Designing a minibinder against a Micrococcales thioesterase

How can a small protein grip a surface where exposed leucines and phenylalanines lie beside positively charged arginines? That is the problem posed by this site on a Micrococcales thioesterase. Nothing here was tested at the bench: all structures and effects on binding are model predictions.

Target: MNLYFRLLLVLFGQRFRRGLNIHETDTTIFRVTVGDLDVYGHMNNGRYLTIMDLGRLRWLRRTGIFGRTRARGWAAVVAQQTVTYRRPLRVGQRFELRTRYLGSDDHGSYTEQTFVRRGNLHAHAVVRTKFLTRHDGPVVTDDLRALLDGDDLVVPDWVADWSASARSAAADSPS

Starting binder, 76 residues: DEEFYAAMRLVKKQEKEKADKKIKDPKKKKEFVKELKKILDKMKKFYEQDLSEEEADAAMDYLQDRFEKLQAKFFQ

Co-folded model of the target and the binder:
């Protein structure tokens, strides 16, 4: 299924959902289509990432953070993400994408996303997002925290460790 | 919401461009455009109603199914 139709469905469904505070989980139901499949008949690993993008967009809109950052000319960009694939998804299967905020630190904001079907974990992910100004400079974390409608969270230790290790590994590459 | 209607226009444009590229028979292309319009008009009708969350989920599932069948019929 093309990305614009999925986006259209997300925007359709959001009209009928209440707002969320930052401590609440967004749950969005998707269905695997033929266009999502790889050569083995399973949902392509890259499709998880595009579906995750939609889940984070929906969470940001439901919390009001999307509007507040948009008004300031800030844009969200993915800086790092990790995905663990536990069980494949196949054509016609319905699944829940759950999107939960984990907190922020000086390196960005962290979101946990899980793909769940019939109570079983199919994939687990953590995404580090940064906000950039109109001039592509980083938004300082305290300025982002000022937009939250609740207290920030403490980033889980393993997430902070993962983020630090991945940043250290990337720093060994020419830039 | 302006974003919803803008996204609807983008879907319409993208699917028409795909049909222009992949559907050779003018009669089939016209049929595709007509069926696409029916799906999008139905979505707009649902969007403008006061649906419960459960009704909206059912409408989304229905619309997704219709769109997938349209894709399969004309693009395999």
């Amino acid at each position: 299924m093309n990305l614009y139709f999925r986006l259209l469905l997300v925007l359709f469904g959001q009209r009928f959902r209440r707002g969320l505070n930052i401590h609440e989980t967004d749950t969005t139901i998707f269905r695997v289509t033929v266009g999502d499949l790889d050569v083995y008949g399973h949902m392509n690993n890259g499709r998880y990432l595009t579906i995750m993008d939609l889940g984070r967009l929906r969470w940001l809109r439901r919390t009001g953070i999307f509007g507040r950052t948009r008004a300031r000319g800030w844009a969200a960009v993915v800086a790092q993400q990790t995905v663990t694939y536990r069980r494949p998804l196949r054509v016609g299967q319905r699944f829940e994408l759950r999107t939960r905020y984990l907190g922020s630190d000086d390196h960005g904001s962290y979101t946990e996303q899980t793909f769940v079907r019939r109570g079983n974990l199919h994939a687990h992910a953590v995404v580090r997002t940064k906000f950039l100004t109109r001039h592509d400079g980083p938004v300082v974390t305290d300025d982002l925290r000022a937009l939250l409608d609740g207290d920030d969270l403490v980033v889980p230790d393993w997430v902070a460790d993962w983020s630090a290790s991945a940043r250290s590994a990337a720093a060994d590459s020419p830039s | 919401d302006e974003e919803f209607y803008a996204a609807m226009r983008l879907v319409k444009k993208q699917e028409k461009e795909k049909a222009d590229k992949k559907i050779k028979d003018p009669k089939k292309k016209k049929e595709f455009v007509k069926e696409l319009k029916k799906i999008l008009d139905k979505m707009k009708k649902f969007y403008e109603q006061d649906l419960s969350e459960e009704e909206a989920d059912a409408a989304m599932d229905y619309l997704q199914d219709r769109f997938e069948k349209l894709q399969a019929k004309f693009f395999q």

Each trial mutates the parent, the best binder so far, and is compared with it.

Problem 1. Leu40, in binder helix 2, only grazes target Leu8. What does L40G do?

Solution. Predicted affinity is essentially unchanged, and the parent stays. Gly40 has no steady target contact, so the leucine probably contributed little.

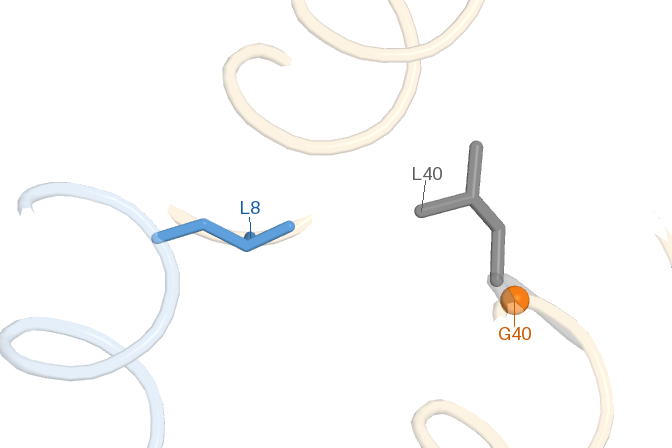
L40G beside target Leu8, with the old side chain gray, the new one orange and target residues blue. Each close-up shows one of several predicted models, with close polar atoms joined by dashes; the text counts only contacts that most of the models share.

Problem 2. In binder helix 3, Ala56 rests on target Phe16, while Glu68 meets target Met1 and Thr33 and forms a salt bridge with Arg31. How does A56G/E68L fare?

Solution. The prediction is level, so neither mutation is kept. Both new residues merely brush the target. Gains elsewhere, including hydrogen bonds from binder Glu53 and Gln64 to the target backbone, may compensate.

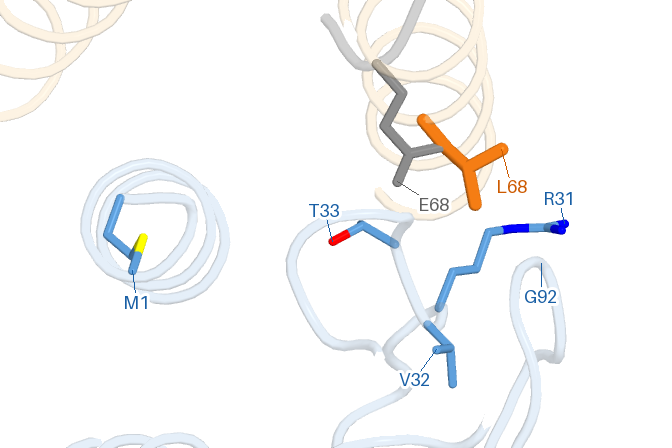
E68L with target Met1, Arg31 and Thr33.

Problem 3. Also in helix 3, binder Glu53 forms a salt bridge with target Arg17. Binder Gln64 touches target Met1, Leu9 and Arg31, hydrogen-bonding to the arginine's backbone. What follows from E53S/Q64N?

Solution. The variant is predicted to bind more weakly and is dropped. Ser53 loses the salt bridge, and Asn64 reaches only target Leu9. Shortening either side chain could be responsible.

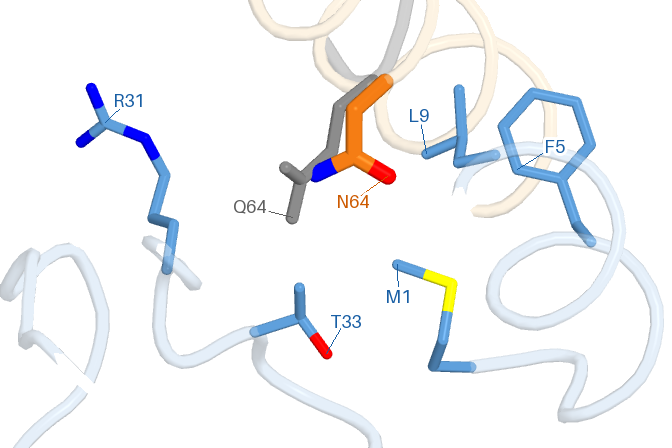
Q64N with target Met1, Leu9 and Arg31.

Problem 4. Binder Gln64 again starts against target Met1, Leu9 and Arg31. What about Q64E?

Solution. This is expected to enhance affinity and becomes the parent. Glu64 keeps target Met1 and Leu9 but loses Arg31, so the contacts alone do not explain the gain. Negative charge near an arginine-rich surface may help, with the side chain's length preserved.

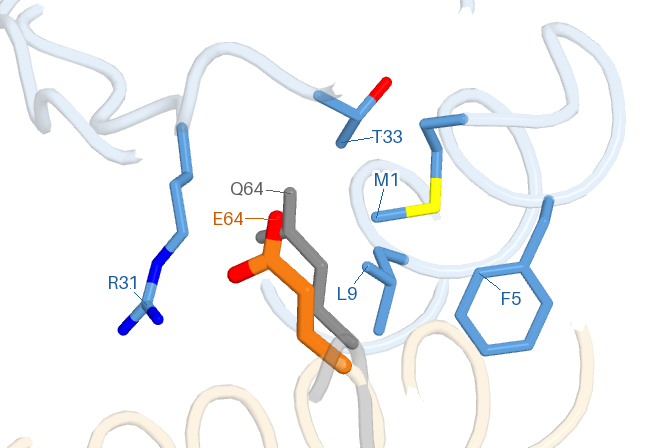
Q64E with target Met1, Leu9 and Arg31.

Problem 5. In binder helix 3, Met60 lies on target Leu9, Phe12 and Gly13, and Phe67 on target Met1, Asn2 and Phe5. What does M60Y/F67Y do?

Solution. The pair is predicted to stabilize the complex and is carried forward. Tyr60 retains target Leu9 and Phe12, and Tyr67 retains Met1 and Phe5. Binder Ala7 and Leu63 gain contacts with target Leu7 and Phe12, respectively. Tyrosine may suit the rim of a nonpolar patch, burying its ring while exposing its hydroxyl, though neither mutation is isolated.

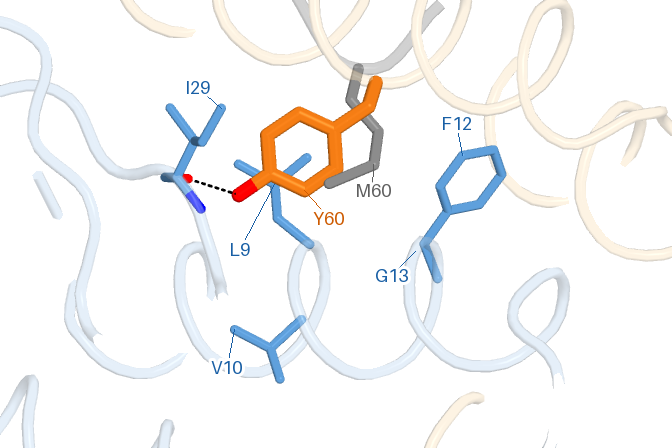
M60Y with target Leu9, Phe12, Gly13 and Ile29.

Problem 6. Leu10, in binder helix 1, touches target Tyr4. Tyr47, in binder helix 2, lies against target Phe12 and Arg15, with a backbone hydrogen bond to the latter. How does L10Y/Y47K compare?

Solution. No real change in affinity is expected, and the parent stands. Tyr10 still meets target Tyr4. Lys47 keeps Phe12 and the hydrogen bond but brings positive charge near target Arg15, which also loses its bond to binder Gln49. New packing of binder Ile39 on target Phe5 may offset this.

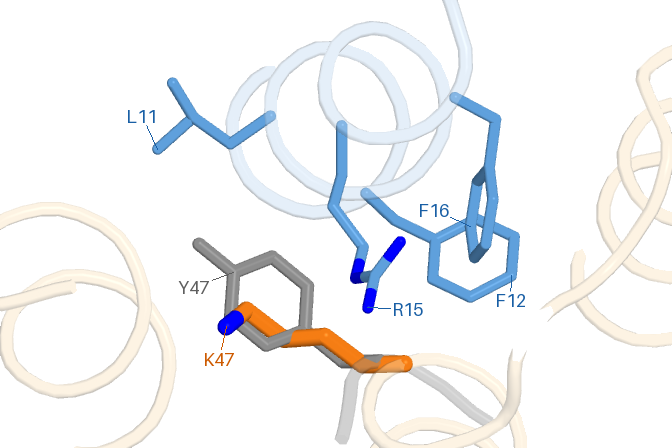
Y47K with target Phe12 and Arg15.

Problem 7. Glu48, in binder helix 2, hardly reaches target Arg15. What happens with E48R?

Solution. The prediction holds steady, and the mutation is left behind. Arg48 is equally peripheral, probably too remote for the charge reversal to matter.

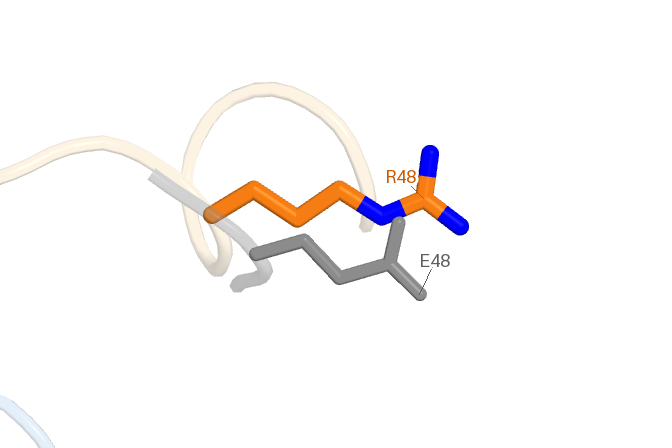
Close-up of E48R, with no target residue near enough to draw.

Problem 8. Leu51, in a binder loop, leans on target Phe16. What is the effect of L51Q?

Solution. Predicted binding is much the same, so the parent remains. Gln51 still leans on the ring, suggesting that this edge accepts a polar group, although binder Gln49 and Leu63 lose their contacts with target Arg15 and Phe12.

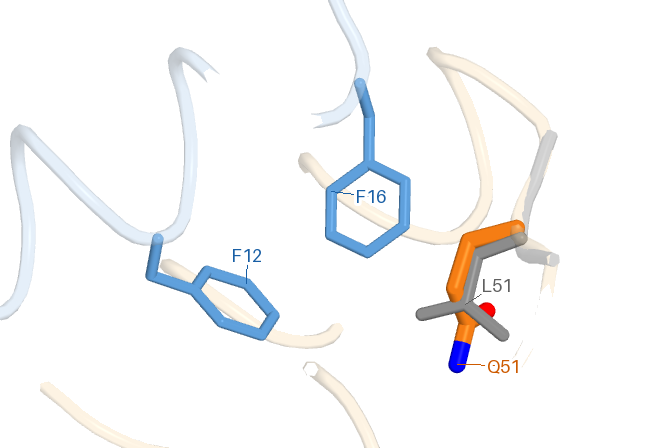
L51Q with target Phe12 and Phe16.

Problem 9. Phe4, in binder helix 1, nestles among target Leu8, Leu11 and Phe12. Binder Glu68 touches target Met1 and Thr33. What does F4E/E68K do?

Solution. It is expected to reduce affinity sharply and is discarded. Glu4 gains a salt bridge with target Arg61 but loses Leu8. Lys68 keeps only target Met1, and binder Asp61 loses its salt bridge with target Arg94. Charge in a nonpolar patch and lysine near arginines are both plausible costs.

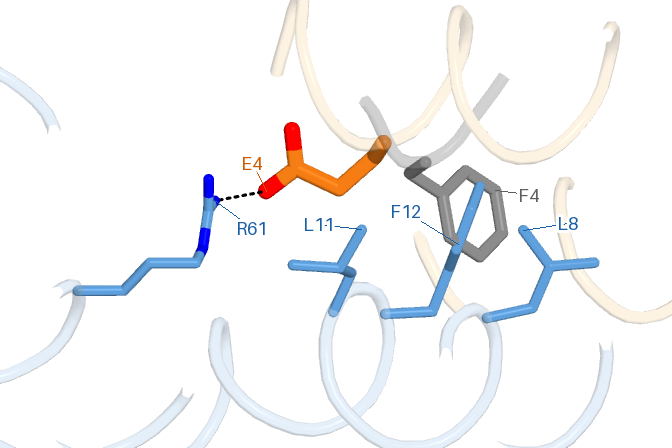
F4E with target Leu8, Leu11, Phe12 and Arg61.

Problem 10. In binder helix 3, Leu63 contacts target Phe12, and Glu68 contacts target Met1 and Thr33. How does L63F/E68L fare?

Solution. It comes out ahead in the prediction and becomes the parent. Both residues keep their partners, while binder Tyr60 loses target Phe12. Ring against ring at 63 and a nonpolar neighbor for target Met1 may improve the packing. E68L appeared in the level trial 2, but with another partner and parent, so credit stays with the pair.

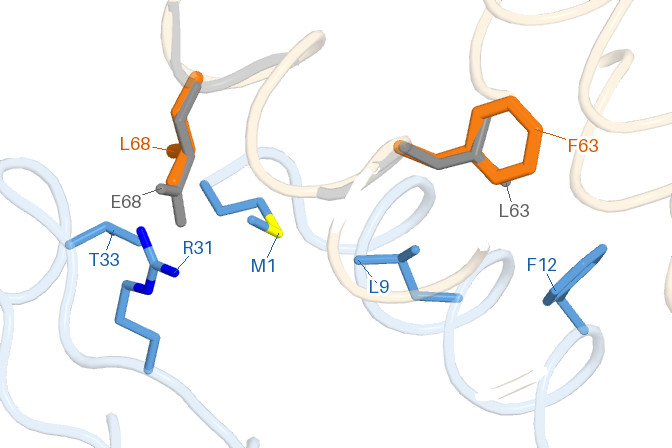
L63F/E68L with target Met1, Phe12 and Thr33.

Problem 11. Binder Ala56 sits on target Phe16, and binder Leu68 on target Met1 and Thr33. What follows from A56M/L68Y?

Solution. The prediction puts it behind the parent, which stays. Met56 spreads onto target Gly13 and Arg17, while Tyr68 trades Met1 for Arg31 and Gly92. Despite further new packing, binder Gln14 loses its hydrogen bond to target Asn2, and binder Gln49 and Asp50 let go of target Arg15. The added bulk may shift the binder.

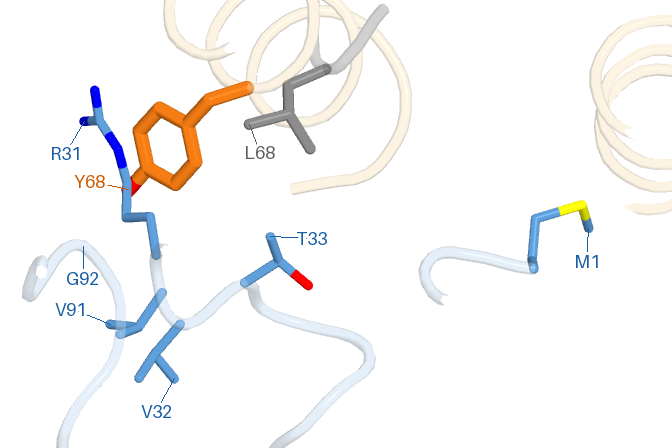
L68Y with target Met1, Arg31, Thr33 and Gly92.

Problem 12. Asp50, in a binder loop, forms a salt bridge with target Arg15. What does D50E do?

Solution. Expected affinity is about the same, and Asp50 stays. Glu50 makes the same bridge, so either length seems adequate.

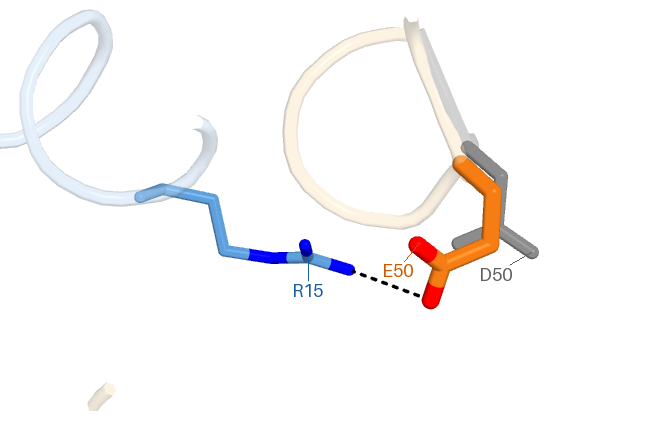
D50E with target Arg15.

Problem 13. In binder helix 1, Glu3 pairs with target Arg61, and Phe4 covers target Leu8, Leu11 and Phe12. How does E3D/F4I compare?

Solution. The two designs tie in the prediction, leaving the parent in place. Asp3 bridges to target Arg61 and Arg70, and Ile4 keeps the nonpolar contacts. An aromatic ring appears dispensable at 4.

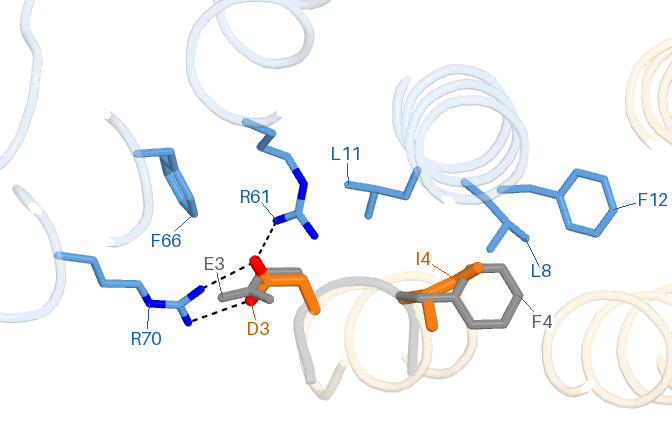
E3D/F4I with target Leu8, Leu11, Phe12, Arg61 and Arg70.

Problem 14. Binder Phe4 has those same partners, and Gln49, in a binder loop, makes a backbone hydrogen bond with target Arg15. What about F4I/Q49M?

Solution. Predicted affinity hardly moves, and neither mutation is adopted. Ile4 again preserves the packing. Met49 keeps the hydrogen bond, which probably needs no particular side chain.

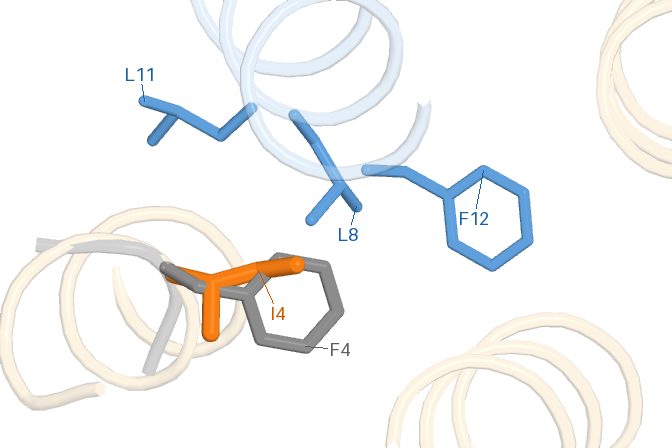
F4I with target Leu8, Leu11 and Phe12.

Problem 15. Binder Phe4 lies on target Leu8, Leu11 and Phe12, and binder Tyr67 on target Met1 and Phe5. What does F4T/Y67I do?

Solution. The pair is predicted to destabilize the complex and is set aside. Ile67 keeps its partners, but Thr4 holds only target Phe12. Binder Glu15 and Leu36 newly touch target Phe5. Threonine may be too small and polar, though losing the ring at 67 could also matter.

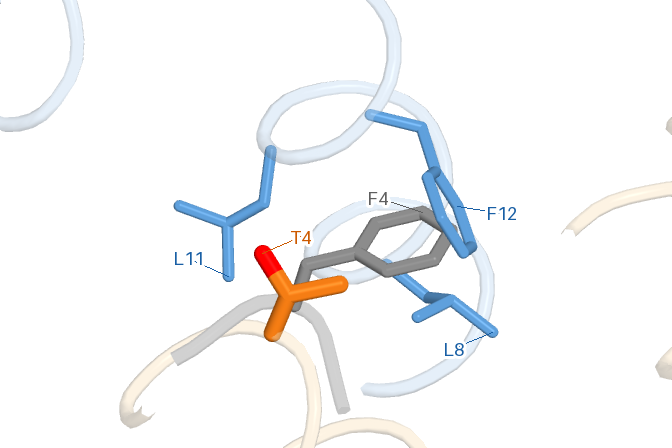
F4T with target Leu8, Leu11 and Phe12.

Problem 16. Binder Glu48 skims target Arg15, and binder Gln49 makes its backbone hydrogen bond there. How does E48F/Q49L fare?

Solution. It draws level in the prediction, so the parent is retained. Phe48 stays peripheral and Leu49 keeps the bond, suggesting that neither side chain matters much. Elsewhere, binder Asp50 loses target Arg15, binder Phe4 loses target Leu11, and binder Glu64 gains target Arg31.

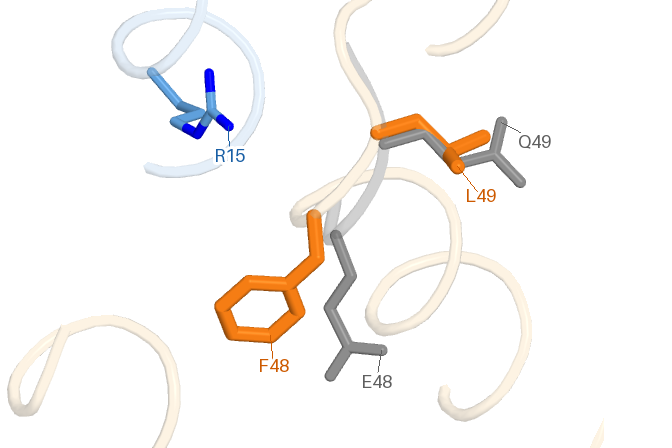
E48F/Q49L with target Arg15.

The best design overall comes from trial 10 and carries M60Y/L63F/Q64E/F67Y/E68L, all in helix 3. It is predicted to bind far more tightly than the start, with a confidently modelled interface.

Final binder: DEEFYAAMRLVKKQEKEKADKKIKDPKKKKEFVKELKKILDKMKKFYEQDLSEEEADAAYDYFEDRYLKLQAKFFQ

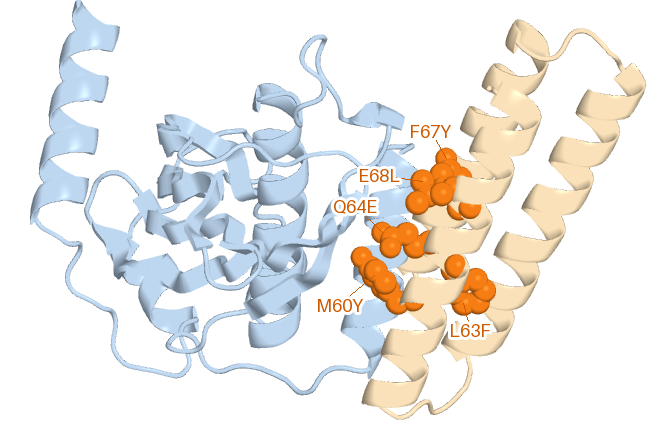
The final complex, with the target pale blue, the binder pale orange and side chains that differ from the start as orange spheres.

The predictions favor nonpolar cover for target Met1, Phe5, Leu8, Leu9 and Phe12. On the binder, that means a sizeable hydrophobic residue at 4, with Met43, Phe46 and Tyr47 alongside it on target Phe12. In helix 3 they favor Tyr60, Phe63, Tyr67 and Leu68, all gained in pairs, and Glu64, the only gain traced to one mutation. Binder Tyr60 also hydrogen-bonds to the backbone of target Ile29 in the final model.

Around this core, acidic binder residues meet the target's arginines: Asp1 and Glu3 with Arg61, Asp50 with Arg15, Glu53 and Asp57 with Arg17, and Asp61 with Arg94. Binder positions 40, 48, 49 and 51 appear tolerant. The combinations predicted to weaken binding, and so best avoided, put a polar or charged residue at 4, lysine at 68 or isoleucine at 67, shorten 53 and 64, or enlarge 56 and 68.